# Shaping a minibinder against a DUF2846 protein

The target was a DUF2846 domain-containing protein from Variovorax boronicumulans, possibly just one domain of it. Its binding site was a surface of strands and loops mixing hydrophobic, polar and charged side chains.

Target sequence: MTALAGLVLVGCSATGPQFKPVSLGLDEGAVVYVYRNDQFKNSAMSVPVLVDENLVGKLANSGYLAIPVTQGQHLVRLDLKEYRGFAGVPLQAQRGESIYLRLDSSYVESGAVGTRSFRLTRLPEALASPEIALTKDSK

The starting design was a three-helix minibinder of 86 residues: NNDDANAPFTKDDLKALEIVNELSEYLMDVYAYNPDDKEILEKAYEIVVKVTAMVKKYVKQKMIKRINLEYLQKELEKLKELIAKQ

Predicted complex (target, then binder):
């Protein structure tokens, strides 16, 4: 019943399984979670996410991505057109670490023209956990 | 090292990424503050597009430390001045 209700809401929001943390082995590195709260006022379009310039998924409204990464330096960014600017977070990932990045979008309305901005923010787990728990796998 | 494809980000690289993120946020302020001023919007658009394209190119090549921090800082100040002229 609840899974079918989630599928009915598919147009603008993530449709995968509800958030579940990824467990890695002792030497498998870290997991980067990128998530997006439910913001039905904003565009429903999925936002492509790159890790080290490789596409790892498209982040839908109320969705998350779990990306295993090796220990060391990584860059997580959104694949945006240049007129939207740059949104990227460099990371130093440690073995066994869970890293949480929140995608925020906002819409600046001005006359007949609207402009959408996107931002990635790294959050401590305590702040991210209650939010990401409400998201669904975005693929 | 001339092959920086896998090199860690330096302190200067991190500062350059910080500046370009800040530029991107100021673009939204320019739109909100000057929605109908085509000259200001065109100048802000040119700054942000140029800097963002440059940074994306260097990030793709993992050569971000070749970005001129002084240049980025100057472009940030130009955008701030556009906002202040209101």
């Amino acid at each position: 019943m609840t899974a079918l209700a989630g599928l009915v809401l598919v147009g603008c929001s993530a449709t995968g399984p509800q958030f579940k943390p990824v467990s890695l082995g002792l030497d498998e590195g870290a997991v980067v979670y990128v998530y997006r709260n439910d913001q039905f006022k904003n565009s429903a379009m999925s936002v492509p996410v790159l890790v080290d310039e490789n596409l790892v998924g498209k982040l839908a409204n109320s969705g998350y991505l779990a990306i295993p990464v090796t220990q060391g330096q990584h860059l997580v960014r959104l694949d945006l057109k240049e007129y939207r600017g740059f949104a990227g977070v460099p990371l130093q990932a440690q073995r066994g670490e869970s890293i949480y990045l929140r995608l925020d979008s906002s819409y600046v309305e001005s006359g007949a023209v609207g402009t959408r901005s996107f931002r990635l923010t790294r959050l401590p787990e305590a702040l991210a956990s209650p939010e990401i728990a409400l998201t669904k796998d975005s693929k | 090292n001339n092959d920086d494809a896998n090199a860690p980000f330096t302190k200067d690289d991190l500062k350059a990424l910080e500046i370009v993120n800040e530029l991107s946020e100021y673009l939204m302020d320019v739109y909100a503050y000057n929605p109908d001023d085509k000259e200001i919007l065109e100048k802000a658009y040119e700054i942000v597009v140029k800097v963002t394209a440059m940074v994306k190119k260097y990030v793709k090549q993992k050569m971000i430390k070749r970005i001129n921090l002084e240049y980025l800082q100057k472009e940030l100040e130009k955008l701030k001045e556009l906002i202040a002229k209101q």

All structures and effects on binding were computed, and none was measured. A script made each variant by editing the reference, meaning the best design so far. Edited residues always belonged to the binder.

## Helix 1 and the binder's loops

We began with phenylalanine 9 to valine and serine 24 to glutamine. Phe9 lay against the target's Gln73, Leu75 and Pro90, with a backbone hydrogen bond to Gln73. Ser24 touched the target's Gly85 and hydrogen-bonded to the backbone of Phe86. The pair was predicted to impair binding severely, leaving no reliable pose. Valine may have covered too little surface, or glutamine may have been too long.

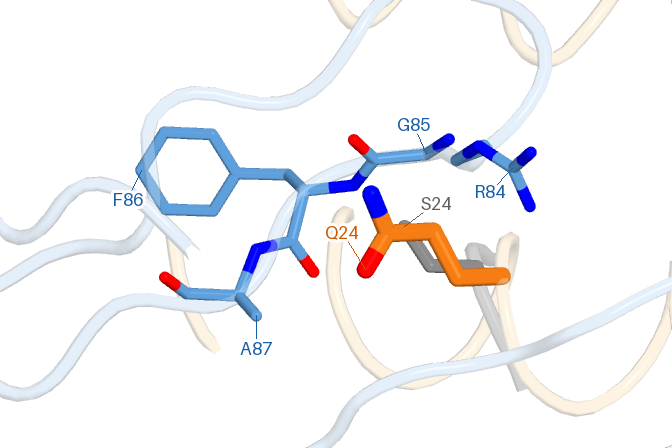
Serine 24 to glutamine, overlaid on the reference pose near Gly85 and Phe86, with the old side chain gray, the new one orange and target residues blue. Dashes in these pictures mark polar contacts in a single prediction; the discussion ignores those that don't recur across predictions.

Next came asparagine 21 to histidine and tyrosine 45 to histidine. Asn21 hydrogen-bonded to the backbone of the target's Gly88, and Tyr45, on helix 2, leaned on the target's Tyr83. Predicted affinity decreased sharply. The complex could not be modelled with confidence, and disturbing either the hydrogen bond or the aromatic contact could have been responsible.

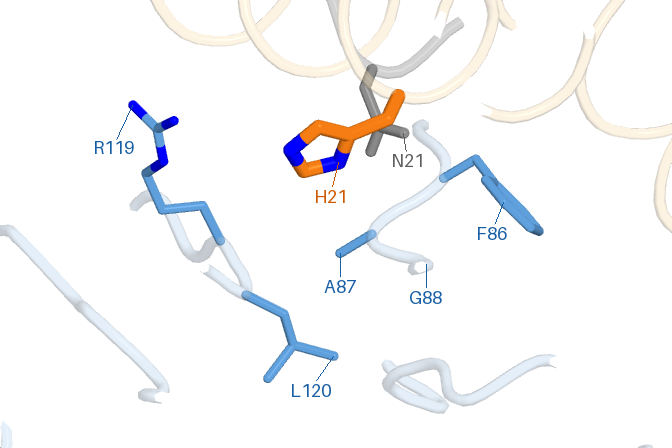
Asparagine 21 to histidine, near the target's Phe86, Ala87 and Gly88.

Methionine 28 to glutamine altered a residue resting on the target's Val108, Thr115 and Ser117. This variant was predicted to bind far worse, with no dependable placement. Glutamine is similar in size but ends in a polar amide, so the position probably favored a nonpolar side chain.

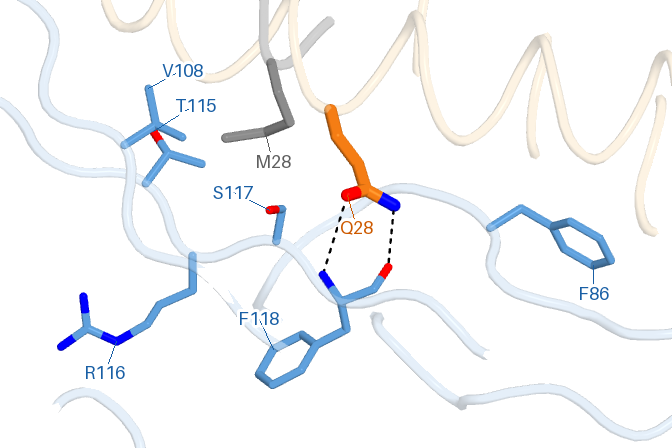
Methionine 28 to glutamine, beside the target's Val108, Thr115 and Ser117.

Phenylalanine 9 to glutamine was paired with lysine 60 to tyrosine. Phe9 covered the target's Leu75 and Pro90, while Lys60 touched its Glu53. Together the edits were predicted to be very harmful. The pose became uncertain, perhaps from losing a hydrophobic ring, a positive charge beside an acid, or both.

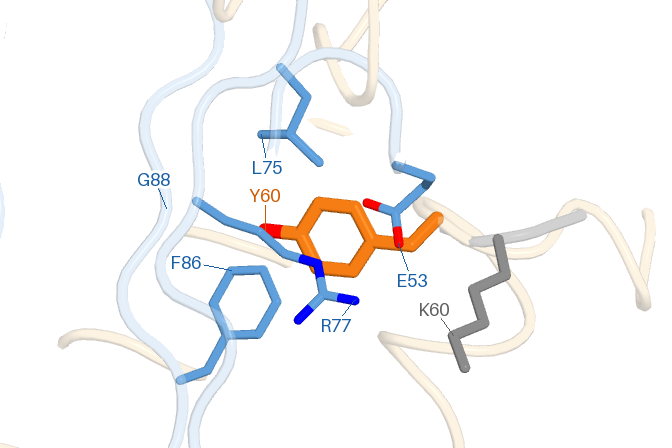
Lysine 60 to tyrosine, overlaid on the reference pose near the target's Glu53 and Leu75.

Another variant combined alanine 32 to serine with lysine 62 to isoleucine. Ala32 grazed the target's Val108, and Lys62, on helix 3, had no lasting target contact. Predicted affinity decreased. Ser32 settled against Val108 and the binder's Val48 reached the target's Tyr83, but Met28 lost Val108 and Thr115. That trade may have been unfavorable, though neither edit could be singled out.

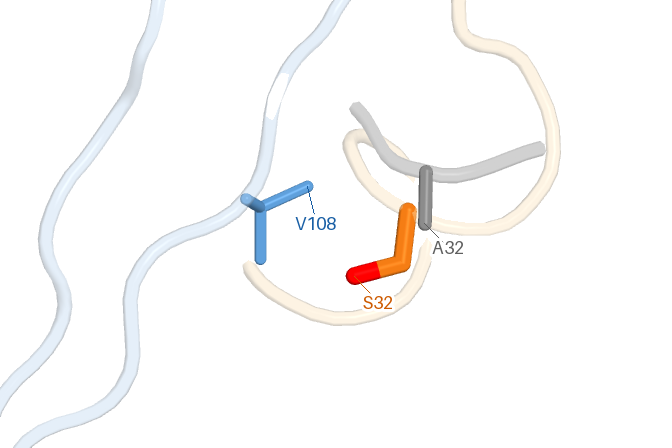
Alanine 32 to serine, next to the target's Val108.

## Around the target's Phe86 and Leu75

Valine 20 to methionine and serine 24 to threonine changed neighbors on helix 1. Val20 touched the target's Phe86, and Ser24 met Gly85 and the Phe86 backbone. The variant was predicted to bind worse. Both new residues kept the same partners, so the contacts offered no explanation, although the extra bulk may have fitted poorly.

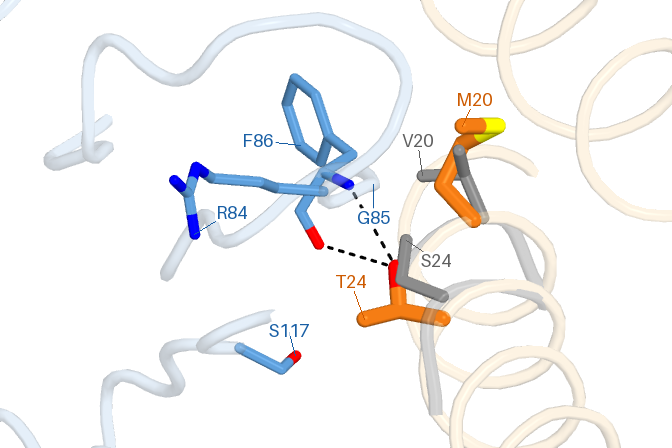
Serine 24 to threonine and valine 20 to methionine, near the target's Gly85 and Phe86.

Phenylalanine 9 to valine returned, now with proline 35 to leucine. Phe9 sat on the target's Gln73, Leu75 and Pro90, and Pro35, in a loop, touched its Ser110. These edits were predicted to impair binding greatly, and no trustworthy pose emerged. The recurring losses suggested that the ring at position 9 mattered, but it was never replaced alone.

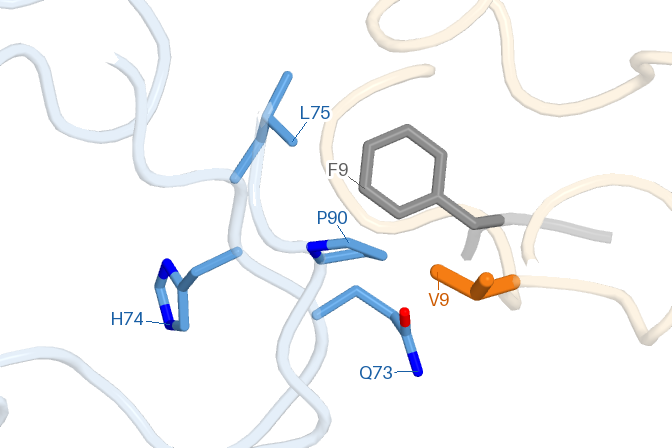
Phenylalanine 9 to valine, near the target's Gln73, Leu75 and Pro90.

Valine 59 to lysine changed a loop residue nestled against the target's Glu53 and Leu75. It was predicted to be highly harmful, and the binder found no convincing position. Although lysine can pair with glutamate, a long charged chain was probably a poor substitute for compact hydrophobic contact with Leu75.

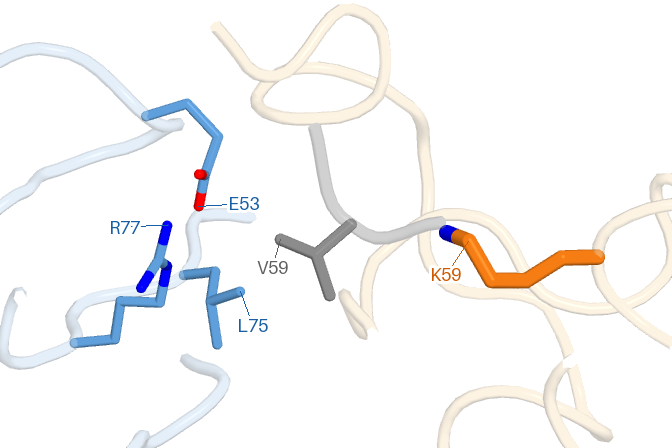
Valine 59 to lysine, overlaid on the reference pose near the target's Glu53, Leu75 and Arg77.

Serine 24 to leucine came with valine 55 to isoleucine. Ser24 bonded to the backbone of the target's Phe86, and Val55, on helix 2, also touched that residue. Predicted affinity decreased steeply, and the pose was unreliable. Leucine cannot make serine's side-chain hydrogen bond. Every larger residue at position 24 had accompanied a loss, hinting at tight space, though always alongside another edit.

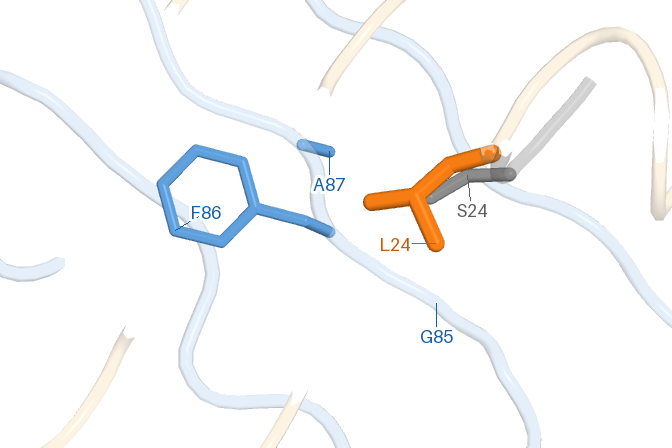
Serine 24 to leucine, overlaid on the reference pose near the target's Gly85, Phe86 and Ala87.

## Helix 3 and the contacts of helix 1

Lysine 62 to glycine removed a side chain, early in helix 3, that had no persistent contact with the target. This edit was predicted to improve binding greatly, and the variant became the reference.

Gly62 made no steady contact either, but the binder shifted. Its Leu17 gained the target's Leu75, Asn21 gained Phe86, and Met28 exchanged Val108 for Arg84. The binder's Tyr31 left Thr115, and Tyr45 left Tyr83. Glycine allows backbone angles that are difficult for lysine or isoleucine, so it may have let the helices settle differently.

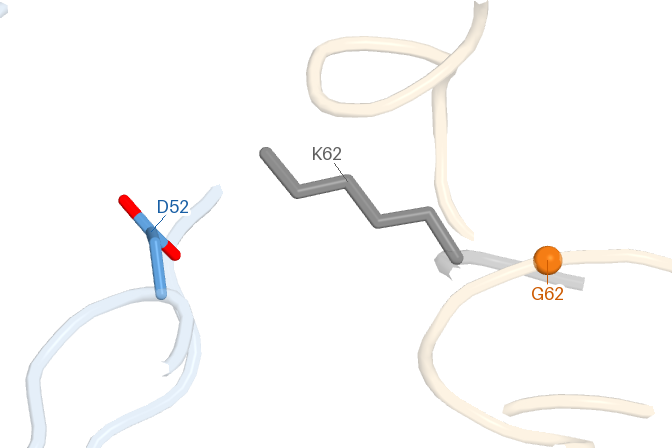
Lysine 62 to glycine, near the target's Asp52.

Methionine 28 to glutamine was tried again on this reference, where Met28 lay against the target's Arg84 and Ser117. Predicted affinity decreased greatly. Gln28 kept those partners, but the binder's Ala32 lost a backbone hydrogen bond to the target's Ser110. Methionine's flexible, nonpolar chain apparently suited both poses better than an amide did.

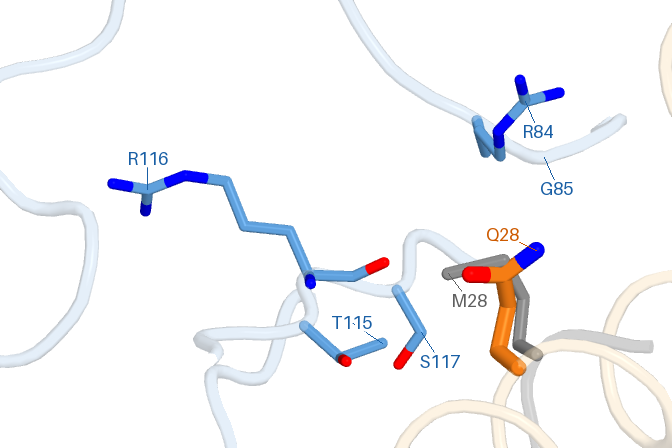
Methionine 28 to glutamine, beside the target's Arg84 and Ser117.

Methionine 28 to glutamine was then joined by asparagine 68 to leucine. Met28 touched the target's Arg84 and Ser117, while Asn68, on helix 3, only brushed its Phe86. The combination was predicted to bind far worse and could not be placed reliably. Since Gln28 alone had caused a large predicted loss, this said little about Leu68.

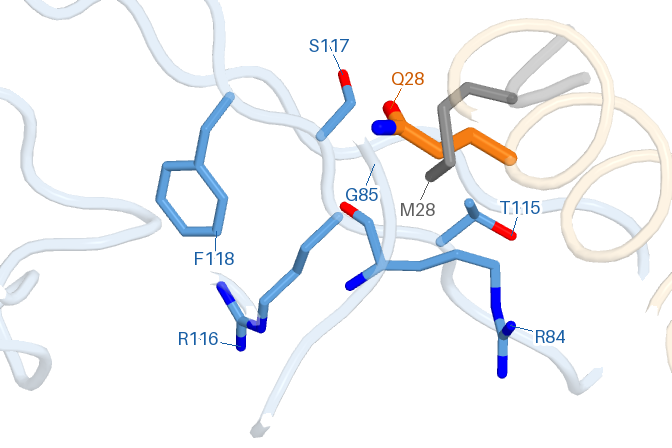
Methionine 28 to glutamine, overlaid on the reference pose near the target's Arg84, Thr115 and Ser117.

The next edits were glutamate 25 to tyrosine and isoleucine 67 to arginine. Glu25 formed a salt bridge with the target's Arg119, and Ile67 fitted against its Glu53, Arg77 and Phe86. They were predicted to be severely harmful, with no credible pose. Tyrosine could not keep the salt bridge, and arginine would bring positive charge toward Arg77, so either might have been responsible.

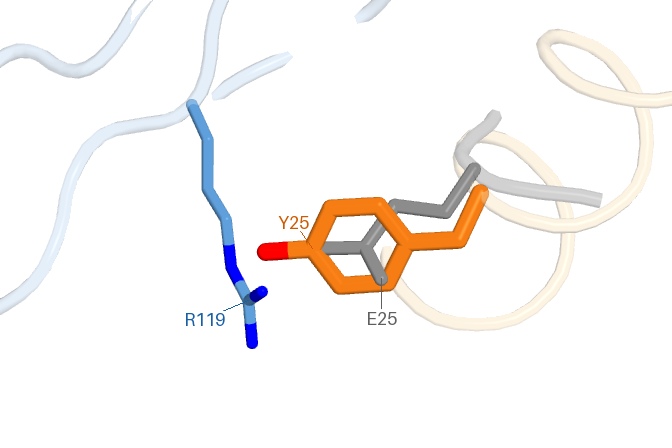
Glutamate 25 to tyrosine, overlaid on the reference pose beside the target's Arg119.

Proline 35 to glycine accompanied isoleucine 67 to alanine. Pro35 now only skimmed the target's Ser110, whereas Ile67 lay among Glu53, Arg77 and Phe86. The variant was predicted to bind much worse, and its placement was uncertain. Alanine probably left a gap beside Phe86, though a loosened loop at position 35 could also have contributed.

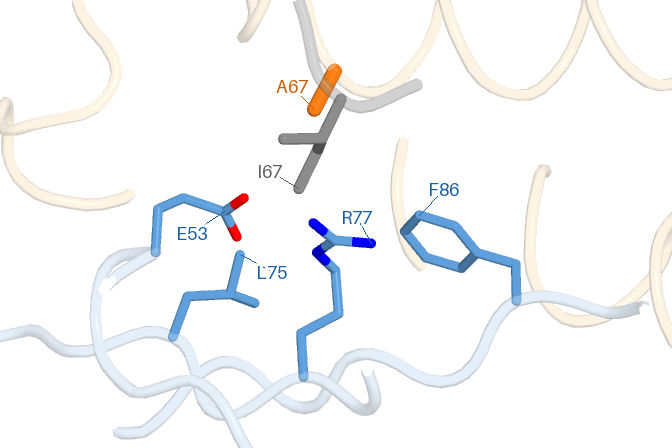
Isoleucine 67 to alanine, overlaid on the reference pose near the target's Glu53, Arg77 and Phe86.

Arginine 66 to lysine kept the charge of a residue in marginal contact with the target's Glu53. It was predicted to impair binding severely, leaving no well-supported pose. So faint a contact did not explain so large an effect.

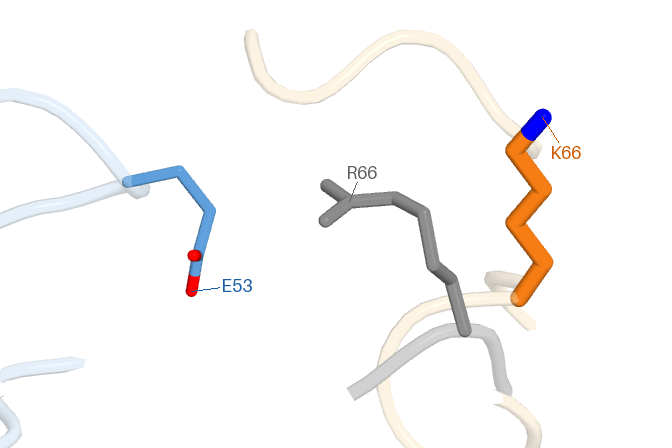
Arginine 66 to lysine, near the target's Glu53.

Alanine 32 to leucine was combined with methionine 63 to lysine. Ala32 sat against the target's Val108 and Thr115, its backbone bonded to Ser110, while Met63 spanned the target's Asp52, Glu53 and Leu75. Predicted affinity decreased drastically, and the model gave no secure pose. Leucine may have crowded a small space, or lysine may have suited Leu75 poorly, as was suspected at position 59.

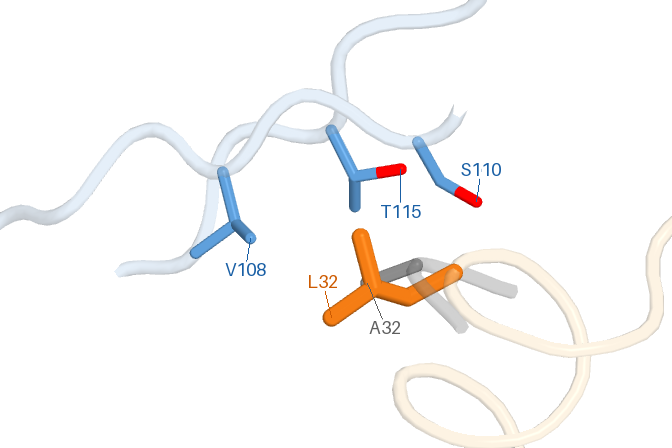
Alanine 32 to leucine, near the target's Val108, Ser110 and Thr115.

## Helix 2 and the edges of the interface

Lysine 50 to glutamate and tyrosine 58 to histidine changed helix 2 residues that had no regular contact with the target. The pair was predicted to be helpful, and both edits joined the reference. Neither new residue made a steady contact, so the interface did not explain the gain. An effect on the binder's own fold or overall charge was possible.

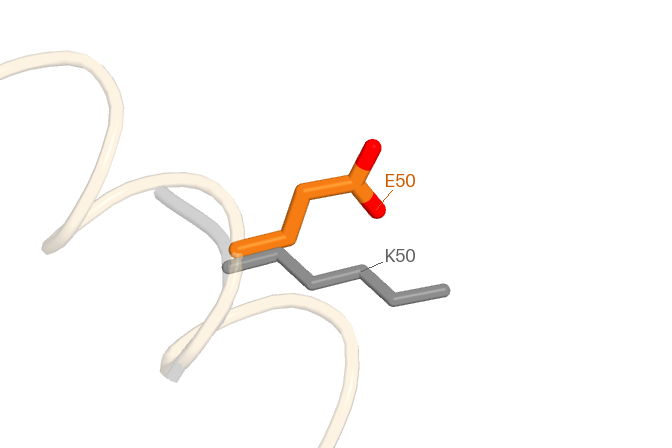
Lysine 50 to glutamate, with no target residue close enough to be drawn.

Asparagine 68 to leucine reappeared, this time with lysine 78 to tyrosine. Asn68 lay at the fringe of the target's Phe86, and Lys78 touched its Arg84, bringing like charges together. Predicted affinity increased, and this variant became the reference. Leu68 now rested against Phe86, while Tyr78 stayed against Arg84 without the positive charge. Added hydrophobic contact and relief of repulsion were both plausible reasons, and their shares could not be separated.

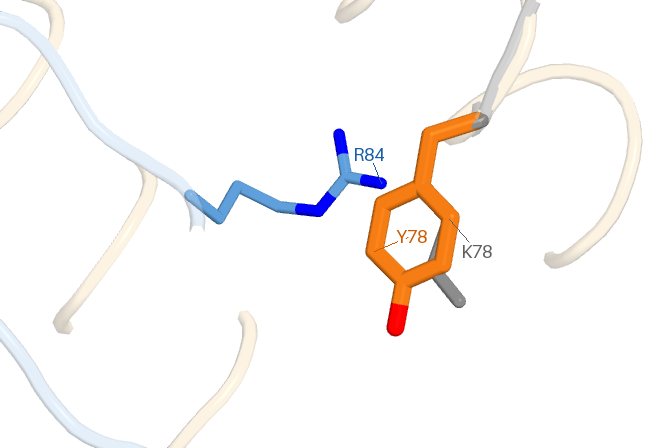
Lysine 78 to tyrosine, beside the target's Arg84.

Alanine 5 to glutamate changed a residue in the N-terminal loop that lightly touched the target's Asp52. It was predicted to be harmless, with binding about the same, and was not kept. Glu5 had no lasting target contact, and the binder's Phe9 lost Leu75. The flexible loop probably let the new charge stay clear of Asp52.

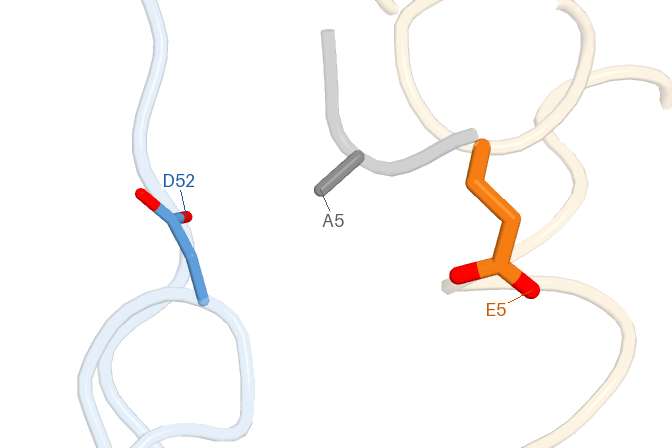
Alanine 5 to glutamate, near the target's Asp52.

## The whole interface

The best design carried lysine 50 to glutamate, tyrosine 58 to histidine, lysine 62 to glycine, asparagine 68 to leucine and lysine 78 to tyrosine. It was predicted to bind far better than the start, with a confidently modelled interface that relied on helices 1 and 3 rather than 1 and 2.

Final sequence: NNDDANAPFTKDDLKALEIVNELSEYLMDVYAYNPDDKEILEKAYEIVVEVTAMVKKHVKQGMIKRILLEYLQKELEYLKELIAKQ

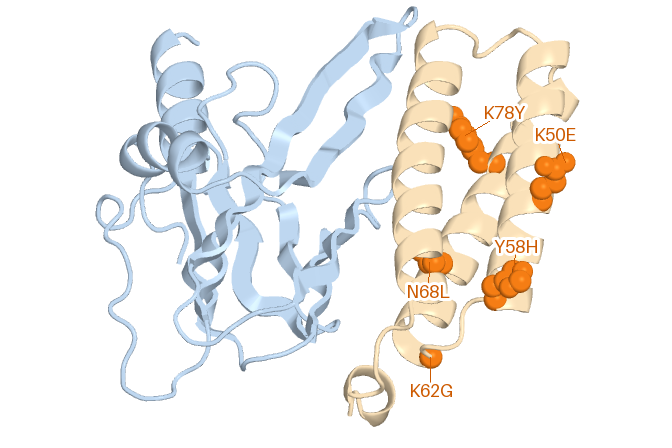
The whole final complex, with the target pale blue, the binder pale orange and side chains that differ from the start as orange spheres.

The predictions favored hydrophobic cover for the target's Phe86, supplied by the binder's Leu17, Val20, Ile67, Leu68 and Tyr71. The target's neighboring Leu75 and Pro90 patch took Phe9, Leu14, Leu17 and Met63. The binder's Asn21 and small Ser24 hydrogen-bonded to the target backbone at Gly88 and Phe86. The target's Arg119 and Arg84 paired with the binder's Glu25 and Glu75, and Arg84 also lay against Met28, Tyr31 and Tyr78. Much of this picture rested on modelled contacts and paired edits.

The clearest preferences came from single edits: glycine over lysine at binder position 62, methionine over glutamine at 28, arginine over lysine at 66 and, in the starting pose, valine over lysine at 59. More tentatively, the predictions favored keeping the ring at 9 and the branched hydrophobic chain at 67, and avoiding bulk at 24 and 32 or positive charge beside the target's Leu75 and arginines.